The binder, a nanobody, covered a patch of a DUF1573 domain-containing protein from a Chitinophagaceae bacterium. This surface was built mostly from β-strands, with aromatic and aliphatic side chains set among polar and charged ones.

Target sequence: MKRIVLVCSLFLLVQQLVAQTQVTVATDIDKLLSFTNADYDMGKIPSGKPLEYNVVIKNISKDTVVLKEVTAGCGCTTPKYRANEKIAPGKSTFITLGFNGGASGPFSKTAVISFTNGLNKPVQFKGVAVADSTAAKPVNSN

Starting nanobody sequence: QVQLVESGGGLVQAGGSLRLSCAASGSDLSNNNMGWYRQAPGKQRELVAAILSDDDTIYADSVKGRFTLSRDNAKNTVYLQMNSLKPEDTAVYYCNVFDRHLYWGQGTQVTVSS

Modelled complex:
Amino acid sequence: MKRIVLVCSLFLLVQQLVAQTQVTVATDIDKLLSFTNADYDMGKIPSGKPLEYNVVIKNISKDTVVLKEVTAGCGCTTPKYRANEKIAPGKSTFITLGFNGGASGPFSKTAVISFTNGLNKPVQFKGVAVADSTAAKPVNSN
Amino acid sequence: QVQLVESGGGLVQAGGSLRLSCAASGSDLSNNNMGWYRQAPGKQRELVAAILSDDDTIYADSVKGRFTLSRDNAKNTVYLQMNSLKPEDTAVYYCNVFDRHLYWGQGTQVTVSS
Repeated sequence: MKRIVLVCSLFLLVQQLVAQTQVTVATDIDKLLSFTNADYDMGKIPSGKPLEYNVVIKNISKDTVVLKEVTAGCGCTTPKYRANEKIAPGKSTFITLGFNGGASGPFSKTAVISFTNGLNKPVQFKGVAVADSTAAKPVNSN
Repeated sequence: QVQLVESGGGLVQAGGSLRLSCAASGSDLSNNNMGWYRQAPGKQRELVAAILSDDDTIYADSVKGRFTLSRDNAKNTVYLQMNSLKPEDTAVYYCNVFDRHLYWGQGTQVTVSS
């Protein structure tokens, strides 16, 4: 009798936790993985000129996490990564996000980094694409 | 501003060794992410090895156990020791650094003959 009541109460709590866990899982990923450049500002870039940057991922949890895939929100964004890369506790890795520069004016683009155990991290980059050749660009001291 | 110069490429017989250097100016390579990439003719540029800001290293599966990264912070230089070279290692090798943006060197040719 008490075990049946406890199971029903736990079932109701699990239903509420599933709704909160979907929100909490998105929030809790930052307690398991540390991200550098998850929200990246490219500044002013020349329209149509590709630019790349890295998102660094450190495993701050006690379990190995596997990088599964990176899904871009548009064809204008090219993720480069090593699928199925294992990230041991305390280890770091990175992905590269490339933007082809296909924008005019302000832009904001997204990608989702997917890991094992339903862990997903939305990342974004933004900037302002200008047609002028005087737009800021990565510096090569050539 | 940021300038990267690769050196140490050349022609070597299979089974041989080369040591590539990437010297930087305008960016402090200590605590920055650095990578070695290679591009064979008609192929996409691929990651060979990287050293991250926390000194963690990553190697492509094809080079694990043969290639070794090291860093000399006093010289602001990263090295790639390449041992047991194979003809499929033939490529132009590029280093990069991430210092708010990715900066690339101009590349050094490595040719491994049978």

Nothing was measured in the laboratory; all structures and effects on binding were computed. Residues are numbered sequentially along each chain, without an antibody numbering scheme.

At the start, the nanobody's CDR2 loop lay against the target strand running from Lys91 to Phe94, and its framework residue Leu47 also touched target Phe94. CDR3 covered target Asn37, Tyr40 and Leu51 through Asn54. Each step made one or two replacements in the current lead, the best design up to that point, and was compared with it.

## Step 1: His101Glu

With His101Glu in CDR3, the nanobody was predicted to bind worse, and the replacement was dropped. The histidine had rested against target Leu51, whereas the variant could not be placed reliably on the target. A charged carboxylate was probably a poor partner for that hydrocarbon side chain.

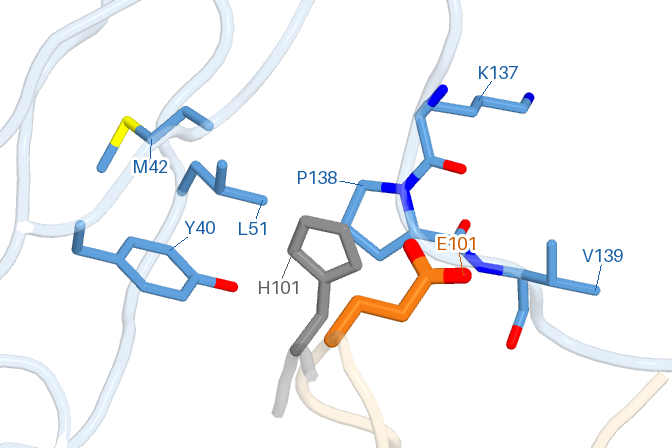
His101Glu overlaid on the lead's pose, with the old side chain gray, the new one orange, and target residues including Tyr40, Met42 and Leu51 blue. Throughout, dashed lines are the polar contacts of just the one model drawn; the text counts only contacts that most of the models share.

## Step 2: Leu52Gln

Predicted affinity fell with Leu52Gln in CDR2, so leucine stayed. It had lain across target Ser92, Thr93 and Phe94, and no dependable binding geometry emerged for the variant. A polar amide, which is costly to remove from water, may have suited this strand less than a nonpolar group.

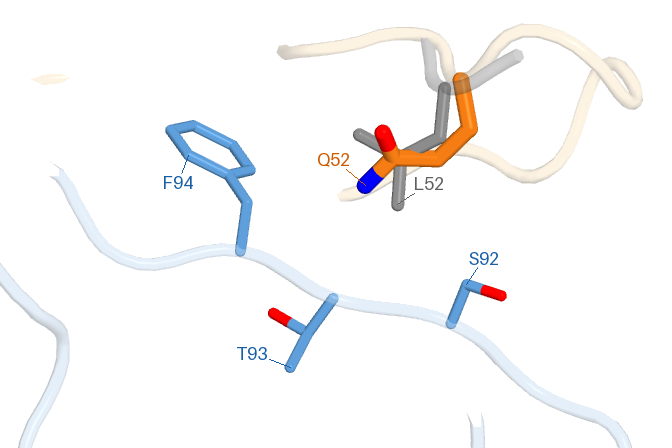
Leu52Gln overlaid on the lead's pose beside target Ser92, Thr93 and Phe94.

## Step 3: Arg100Tyr

The CDR3 replacement Arg100Tyr underperformed in silico, leaving the starting design as the current lead. The arginine had hydrogen-bonded to target Tyr40 through its backbone, and the variant's placement was uncertain. Tyrosine has the same backbone groups, so that contact did not explain the loss.

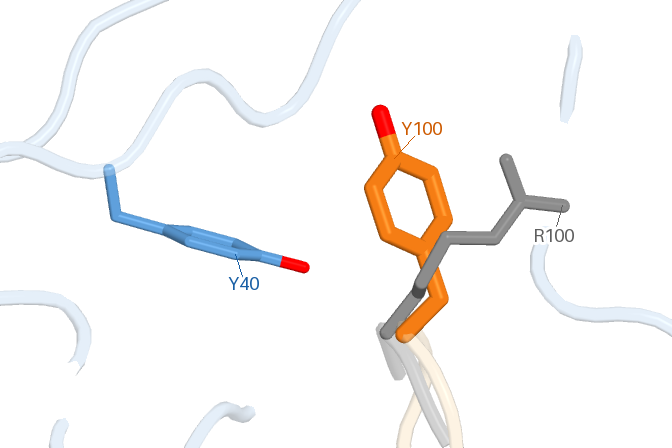
Arg100Tyr superimposed on the lead's pose next to target Tyr40.

## Step 4: Asn33Leu

Predicted affinity rose with Asn33Leu in CDR1, and this variant became the current lead. The asparagine had only grazed target Val56, while leucine packed against target Phe94. Adding nonpolar surface around that ring probably outweighed the accompanying loss of contact between binder Phe98 and target Asn54.

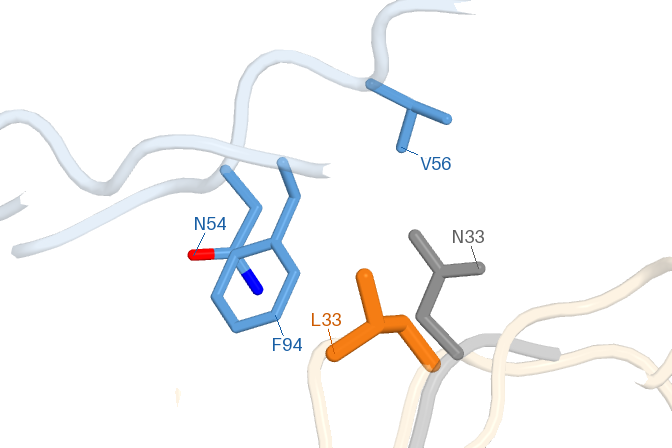
Asn33Leu with target Asn54, Val56 and Phe94.

## Step 5: Phe98Tyr

Phe98Tyr in CDR3 was predicted to destabilize the complex severely and was discarded. In the current lead, the phenylalanine sat against target Tyr40 and Tyr53; the variant had no well-defined position. Tyrosine adds only a hydroxyl, which suggested that the ring tip lacked either room or a hydrogen-bond partner for it.

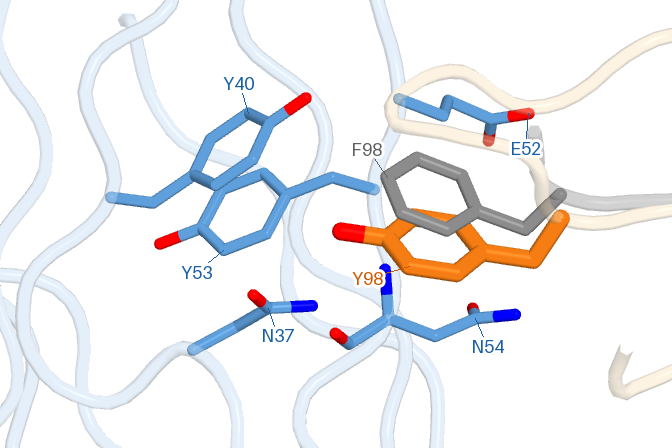
Phe98Tyr overlaid on the lead's pose near target Tyr40, Tyr53 and Asn54.

## Step 6: Leu102Ala

Predicted affinity was much lower after Leu102Ala in CDR3, and the current lead was retained. The leucine had leaned on target Glu52, whose side chain offers methylene groups beneath its charge. Alanine was probably too short to cover them, although the modelled complex was too uncertain to show this.

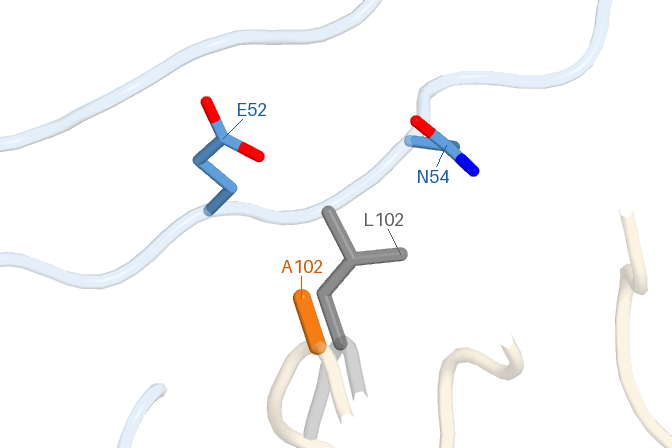
Leu102Ala beside target Glu52 and Asn54.

## Step 7: Phe98Leu

The Phe98Leu variant was predicted to bind far worse and was set aside. No reliable arrangement replaced the packing of the CDR3 phenylalanine against target Tyr40 and Tyr53. Leucine is nonpolar but smaller and branched, so hydrophobicity alone appeared insufficient beside these rings.

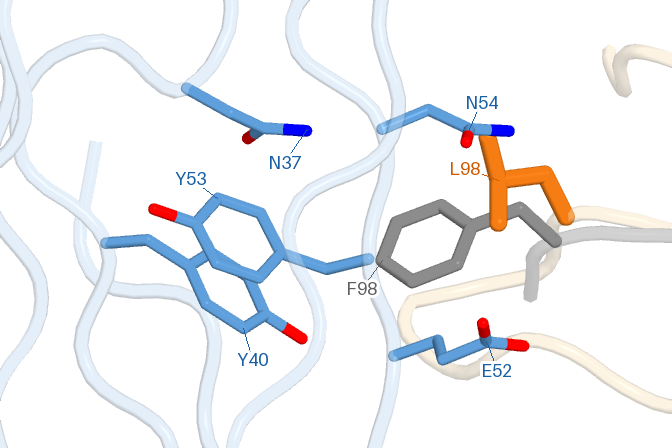
Leu replacing Phe98 of the binder, overlaid on the lead's pose near target Tyr40 and Tyr53.

## Step 8: Phe98Trp

Phe98Trp lowered predicted affinity and was not kept. The variant's contacts with target Tyr40 and Tyr53 could not be established, but the penalty was milder than with tyrosine or leucine. The indole may have preserved some aromatic packing while fitting less well than phenylalanine.

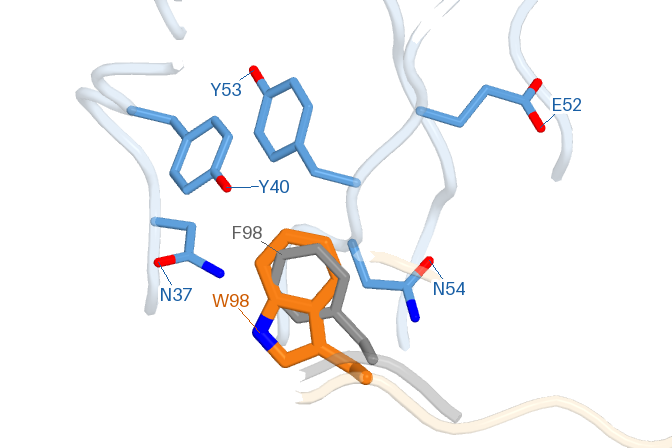
Phe98Trp among target Asn37, Tyr40, Glu52, Tyr53 and Asn54.

## Step 9: Ile58Leu

With Ile58Leu in CDR2, the design outperformed the current lead in silico and took its place. Both isomers touched target Thr93 and Phe94, but the backbone of neighbouring binder Thr57 gained a hydrogen bond to target Lys91. Moving the side-chain branch away from the backbone may have let this segment settle more favorably against the strand.

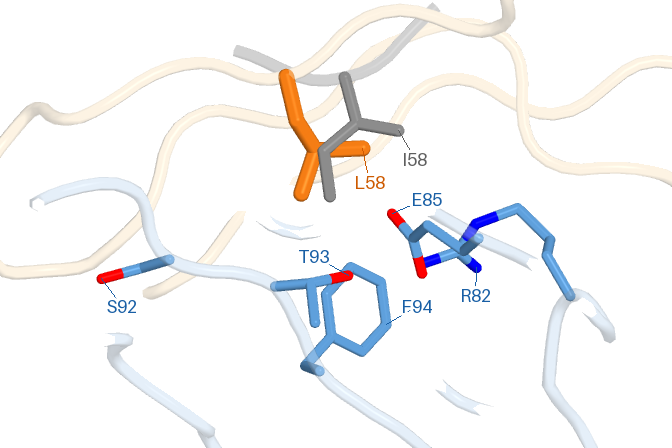
Ile58Leu with target Arg82, Glu85, Ser92, Thr93 and Phe94.

## Step 10: Asp56Ser and Leu102Gln

Combining Asp56Ser in CDR2 with Leu102Gln in CDR3 made predicted affinity fall sharply, and neither was carried forward. The aspartate had packed against target Lys91, formed a salt bridge with it and hydrogen-bonded to the backbone of target Ser92. The leucine had covered target Glu52. The variant could not be positioned with confidence, and the loss could not be assigned to either replacement.

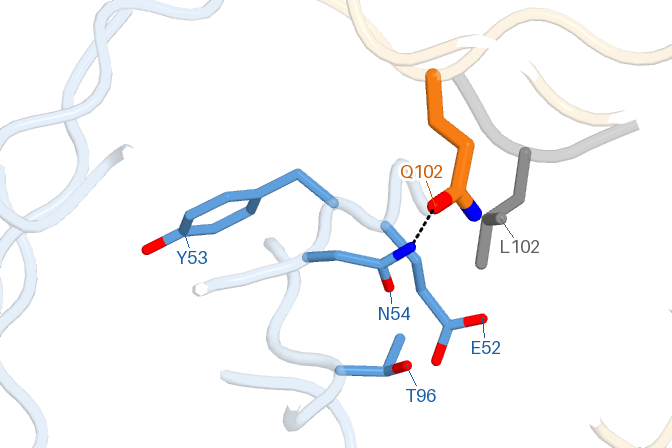
Leu102Gln near target Glu52, Tyr53, Asn54 and Thr96.

## Step 11: His101Ile

The nanobody with His101Ile in CDR3 was predicted to bind far better and became the current lead. Isoleucine, like histidine, contacted target Leu51. An aliphatic side chain probably matched that leucine better, consistent with the earlier result for glutamate. Elsewhere, the backbone of binder Tyr59 gained a hydrogen bond to target Arg82, so the benefit may not have been purely local.

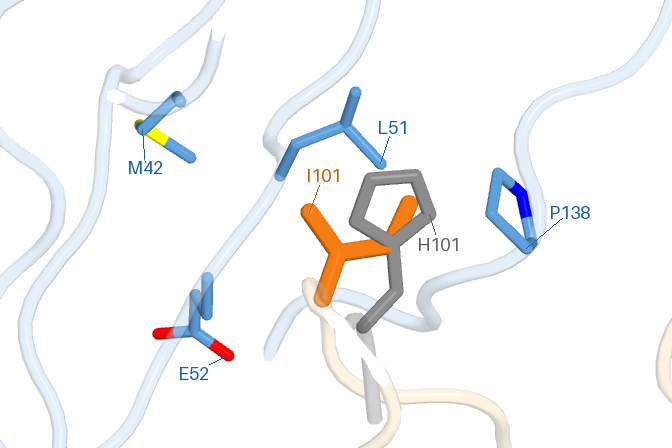
His101Ile with target Met42, Leu51, Glu52 and Pro138.

## Step 12: Phe98Tyr

Repeated in the new lead, Phe98Tyr again gave much lower predicted affinity and was rejected. The phenylalanine had by now been touching target Asn54 as well as Tyr40 and Tyr53, and the variant again lacked a trustworthy placement. The intervening changes at binder positions 58 and 101 had evidently not made the hydroxyl acceptable.

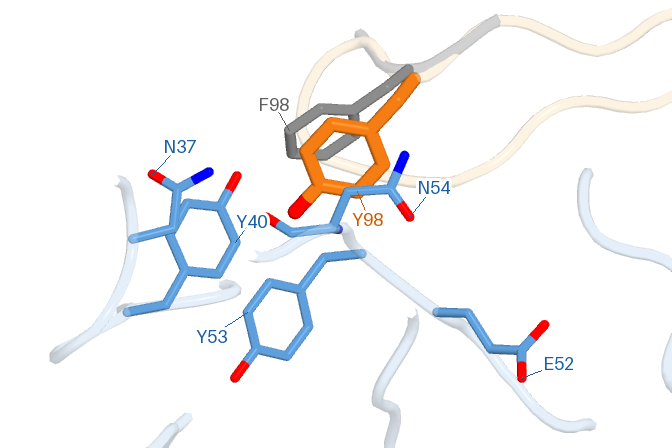
Phe98Tyr superimposed on the lead's pose beside target Tyr40, Tyr53 and Asn54.

## Step 13: Leu52Asn and Leu102Ile

Leu52Asn in CDR2 together with Leu102Ile in CDR3 underperformed by a wide margin in silico, and both were dropped. Binder Leu52 had touched target Ser92, while binder Leu102 had packed against target Glu52 and shared a backbone-to-backbone hydrogen bond with it. The variant's interface was unresolved. Asparagine may have repeated glutamine's polar mismatch, or β-branched isoleucine may have disturbed the backbone pairing, but the effects were not separated.

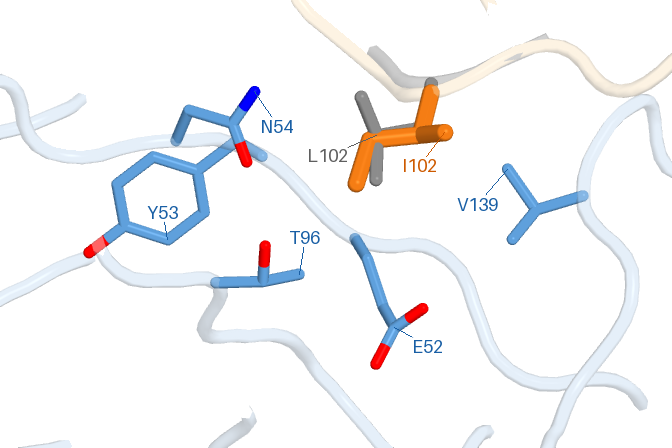
Leu102Ile overlaid on the lead's pose near target Glu52, Tyr53, Asn54 and Thr96.

## Step 14: Phe98Leu and Arg100Asp

The CDR3 pair Phe98Leu and Arg100Asp was predicted to destabilize the complex greatly, so the current lead stood. The phenylalanine had contacted target Tyr40, Tyr53 and Asn54. The arginine had hydrogen-bonded to the backbone of target Met42, in addition to its own backbone bond to target Tyr40. No credible binding mode emerged for the variant. Because Phe98Leu alone had already been very costly, the role of aspartate remained unclear.

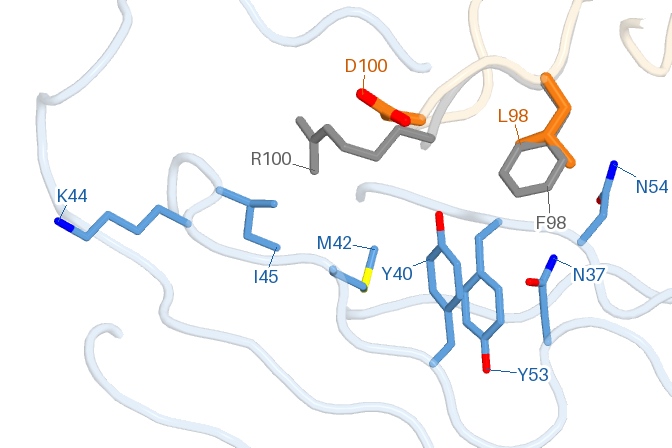
Phe98Leu and Arg100Asp overlaid on the lead's pose near target Tyr40, Met42, Tyr53 and Asn54.

## Step 15: Asp56Tyr

Predicted affinity fell steeply with Asp56Tyr in CDR2, which was not retained. The aspartate had paired with target Lys91 and hydrogen-bonded to the backbone of target Ser92, whereas the tyrosine's contacts could not be determined. A bulky, neutral ring was probably a poor substitute for a compact carboxylate at this polar site.

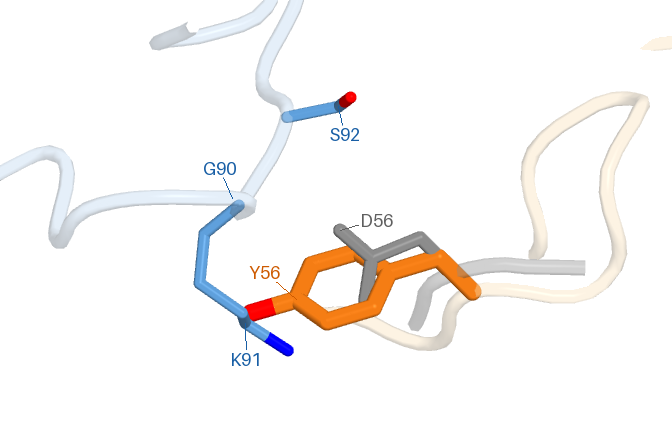
Asp56Tyr superimposed on the lead's pose beside target Gly90, Lys91 and Ser92.

## Step 16: Leu52Phe and Phe98Gln

With Leu52Phe in CDR2 and Phe98Gln in CDR3, predicted affinity was higher, and both entered the current lead. Where leucine had touched only target Ser92, the new phenylalanine spanned target Val56, Ser92, Thr93 and Phe94. The glutamine kept contact with target Tyr53 and formed hydrogen bonds to target Tyr40 and the backbone of target Asn54.

Elsewhere, binder Leu33 reached target Asn54 and binder Asp54 gained a salt bridge to target Lys58, while the bond from binder Tyr59 to target Arg82 was lost. Glutamine's flexible amide may have found polar partners unavailable to leucine or the rigid aromatic side chains. Neither replacement was tried alone, however, so glutamine could have been either helpful or merely tolerated.

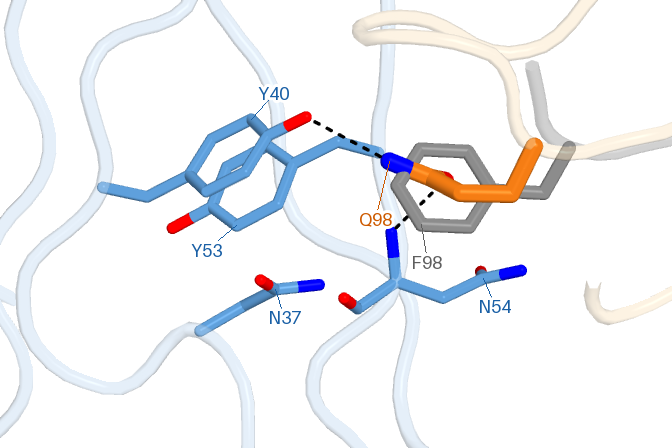
Phe98Gln with target Asn37, Tyr40, Tyr53 and Asn54.

## Step 17: Asp56Glu and Leu58Ile

Asp56Glu and Leu58Ile, both in CDR2, left predicted affinity essentially unchanged, and the current lead was kept. Glutamate still touched target Lys91 and bonded to the backbone of target Ser92. It lost the salt bridge but added packing and another hydrogen bond to that serine. Isoleucine retained contact with target Phe94 but not Thr93. The links from binder Asp54 to target Lys58 and from binder Thr57 to target Lys91 also disappeared. The new contacts may have offset these losses.

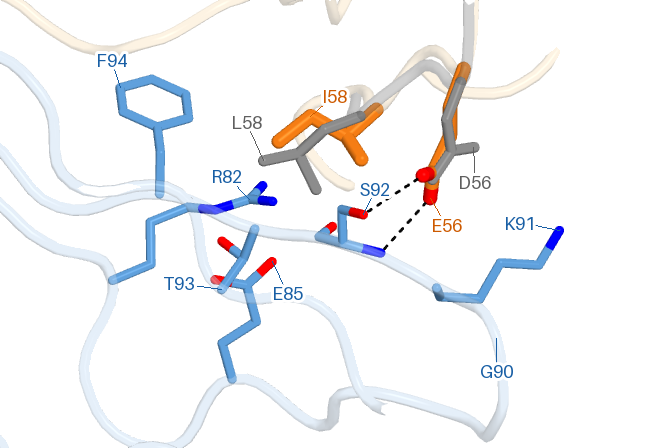
Asp56Glu and Leu58Ile near target Lys91, Ser92, Thr93 and Phe94.

## Final design

The best design was the one from step 16, carrying Asn33Leu, Leu52Phe, Ile58Leu, Phe98Gln and His101Ile. It was predicted to bind far better than the starting nanobody, and its interface was modelled with confidence.

Final sequence: QVQLVESGGGLVQAGGSLRLSCAASGSDLSNNLMGWYRQAPGKQRELVAAIFSDDDTLYADSVKGRFTLSRDNAKNTVYLQMNSLKPEDTAVYYCNVQDRILYWGQGTQVTVSS

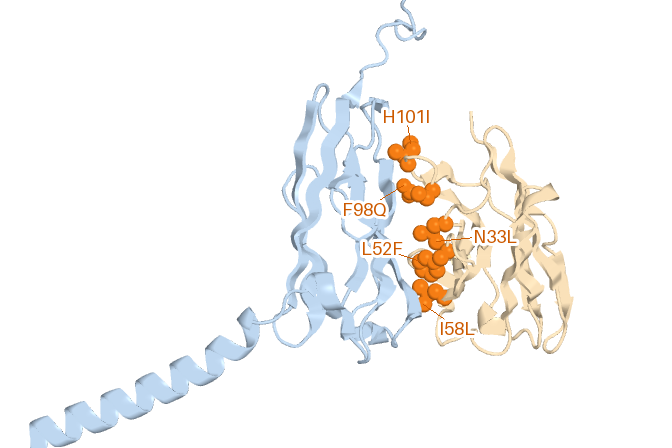
The final complex, with the target pale blue, the binder pale orange, and side chains that differ from the start as orange spheres.

## What the predictions favored

Around target Phe94, the predictions favored a nonpolar cluster of binder Leu33, Leu47, Phe52 and Leu58. Beside it, they favored an acidic residue at binder position 56 that could hydrogen-bond to the backbone of target Ser92. The salt bridges to target Lys58 and Lys91 appeared dispensable when other contacts formed.

In CDR3, the predictions favored isoleucine at position 101 against target Leu51, the largest gain of any step, along with leucine at 102 against target Glu52 and arginine at 100 near target Tyr40 and Met42. Binder position 98, facing target Tyr40 and Tyr53, was selective, accepting phenylalanine or, alongside binder Phe52, glutamine.

The binder replacements to avoid, on this computed evidence, were tyrosine, leucine or tryptophan at 98, glutamate at 101, alanine at 102, glutamine at 52, and tyrosine at 56 or 100. Asparagine at 52, serine at 56, aspartate at 100, and glutamine or isoleucine at 102 were tried only in pairs, so the case against each was weaker.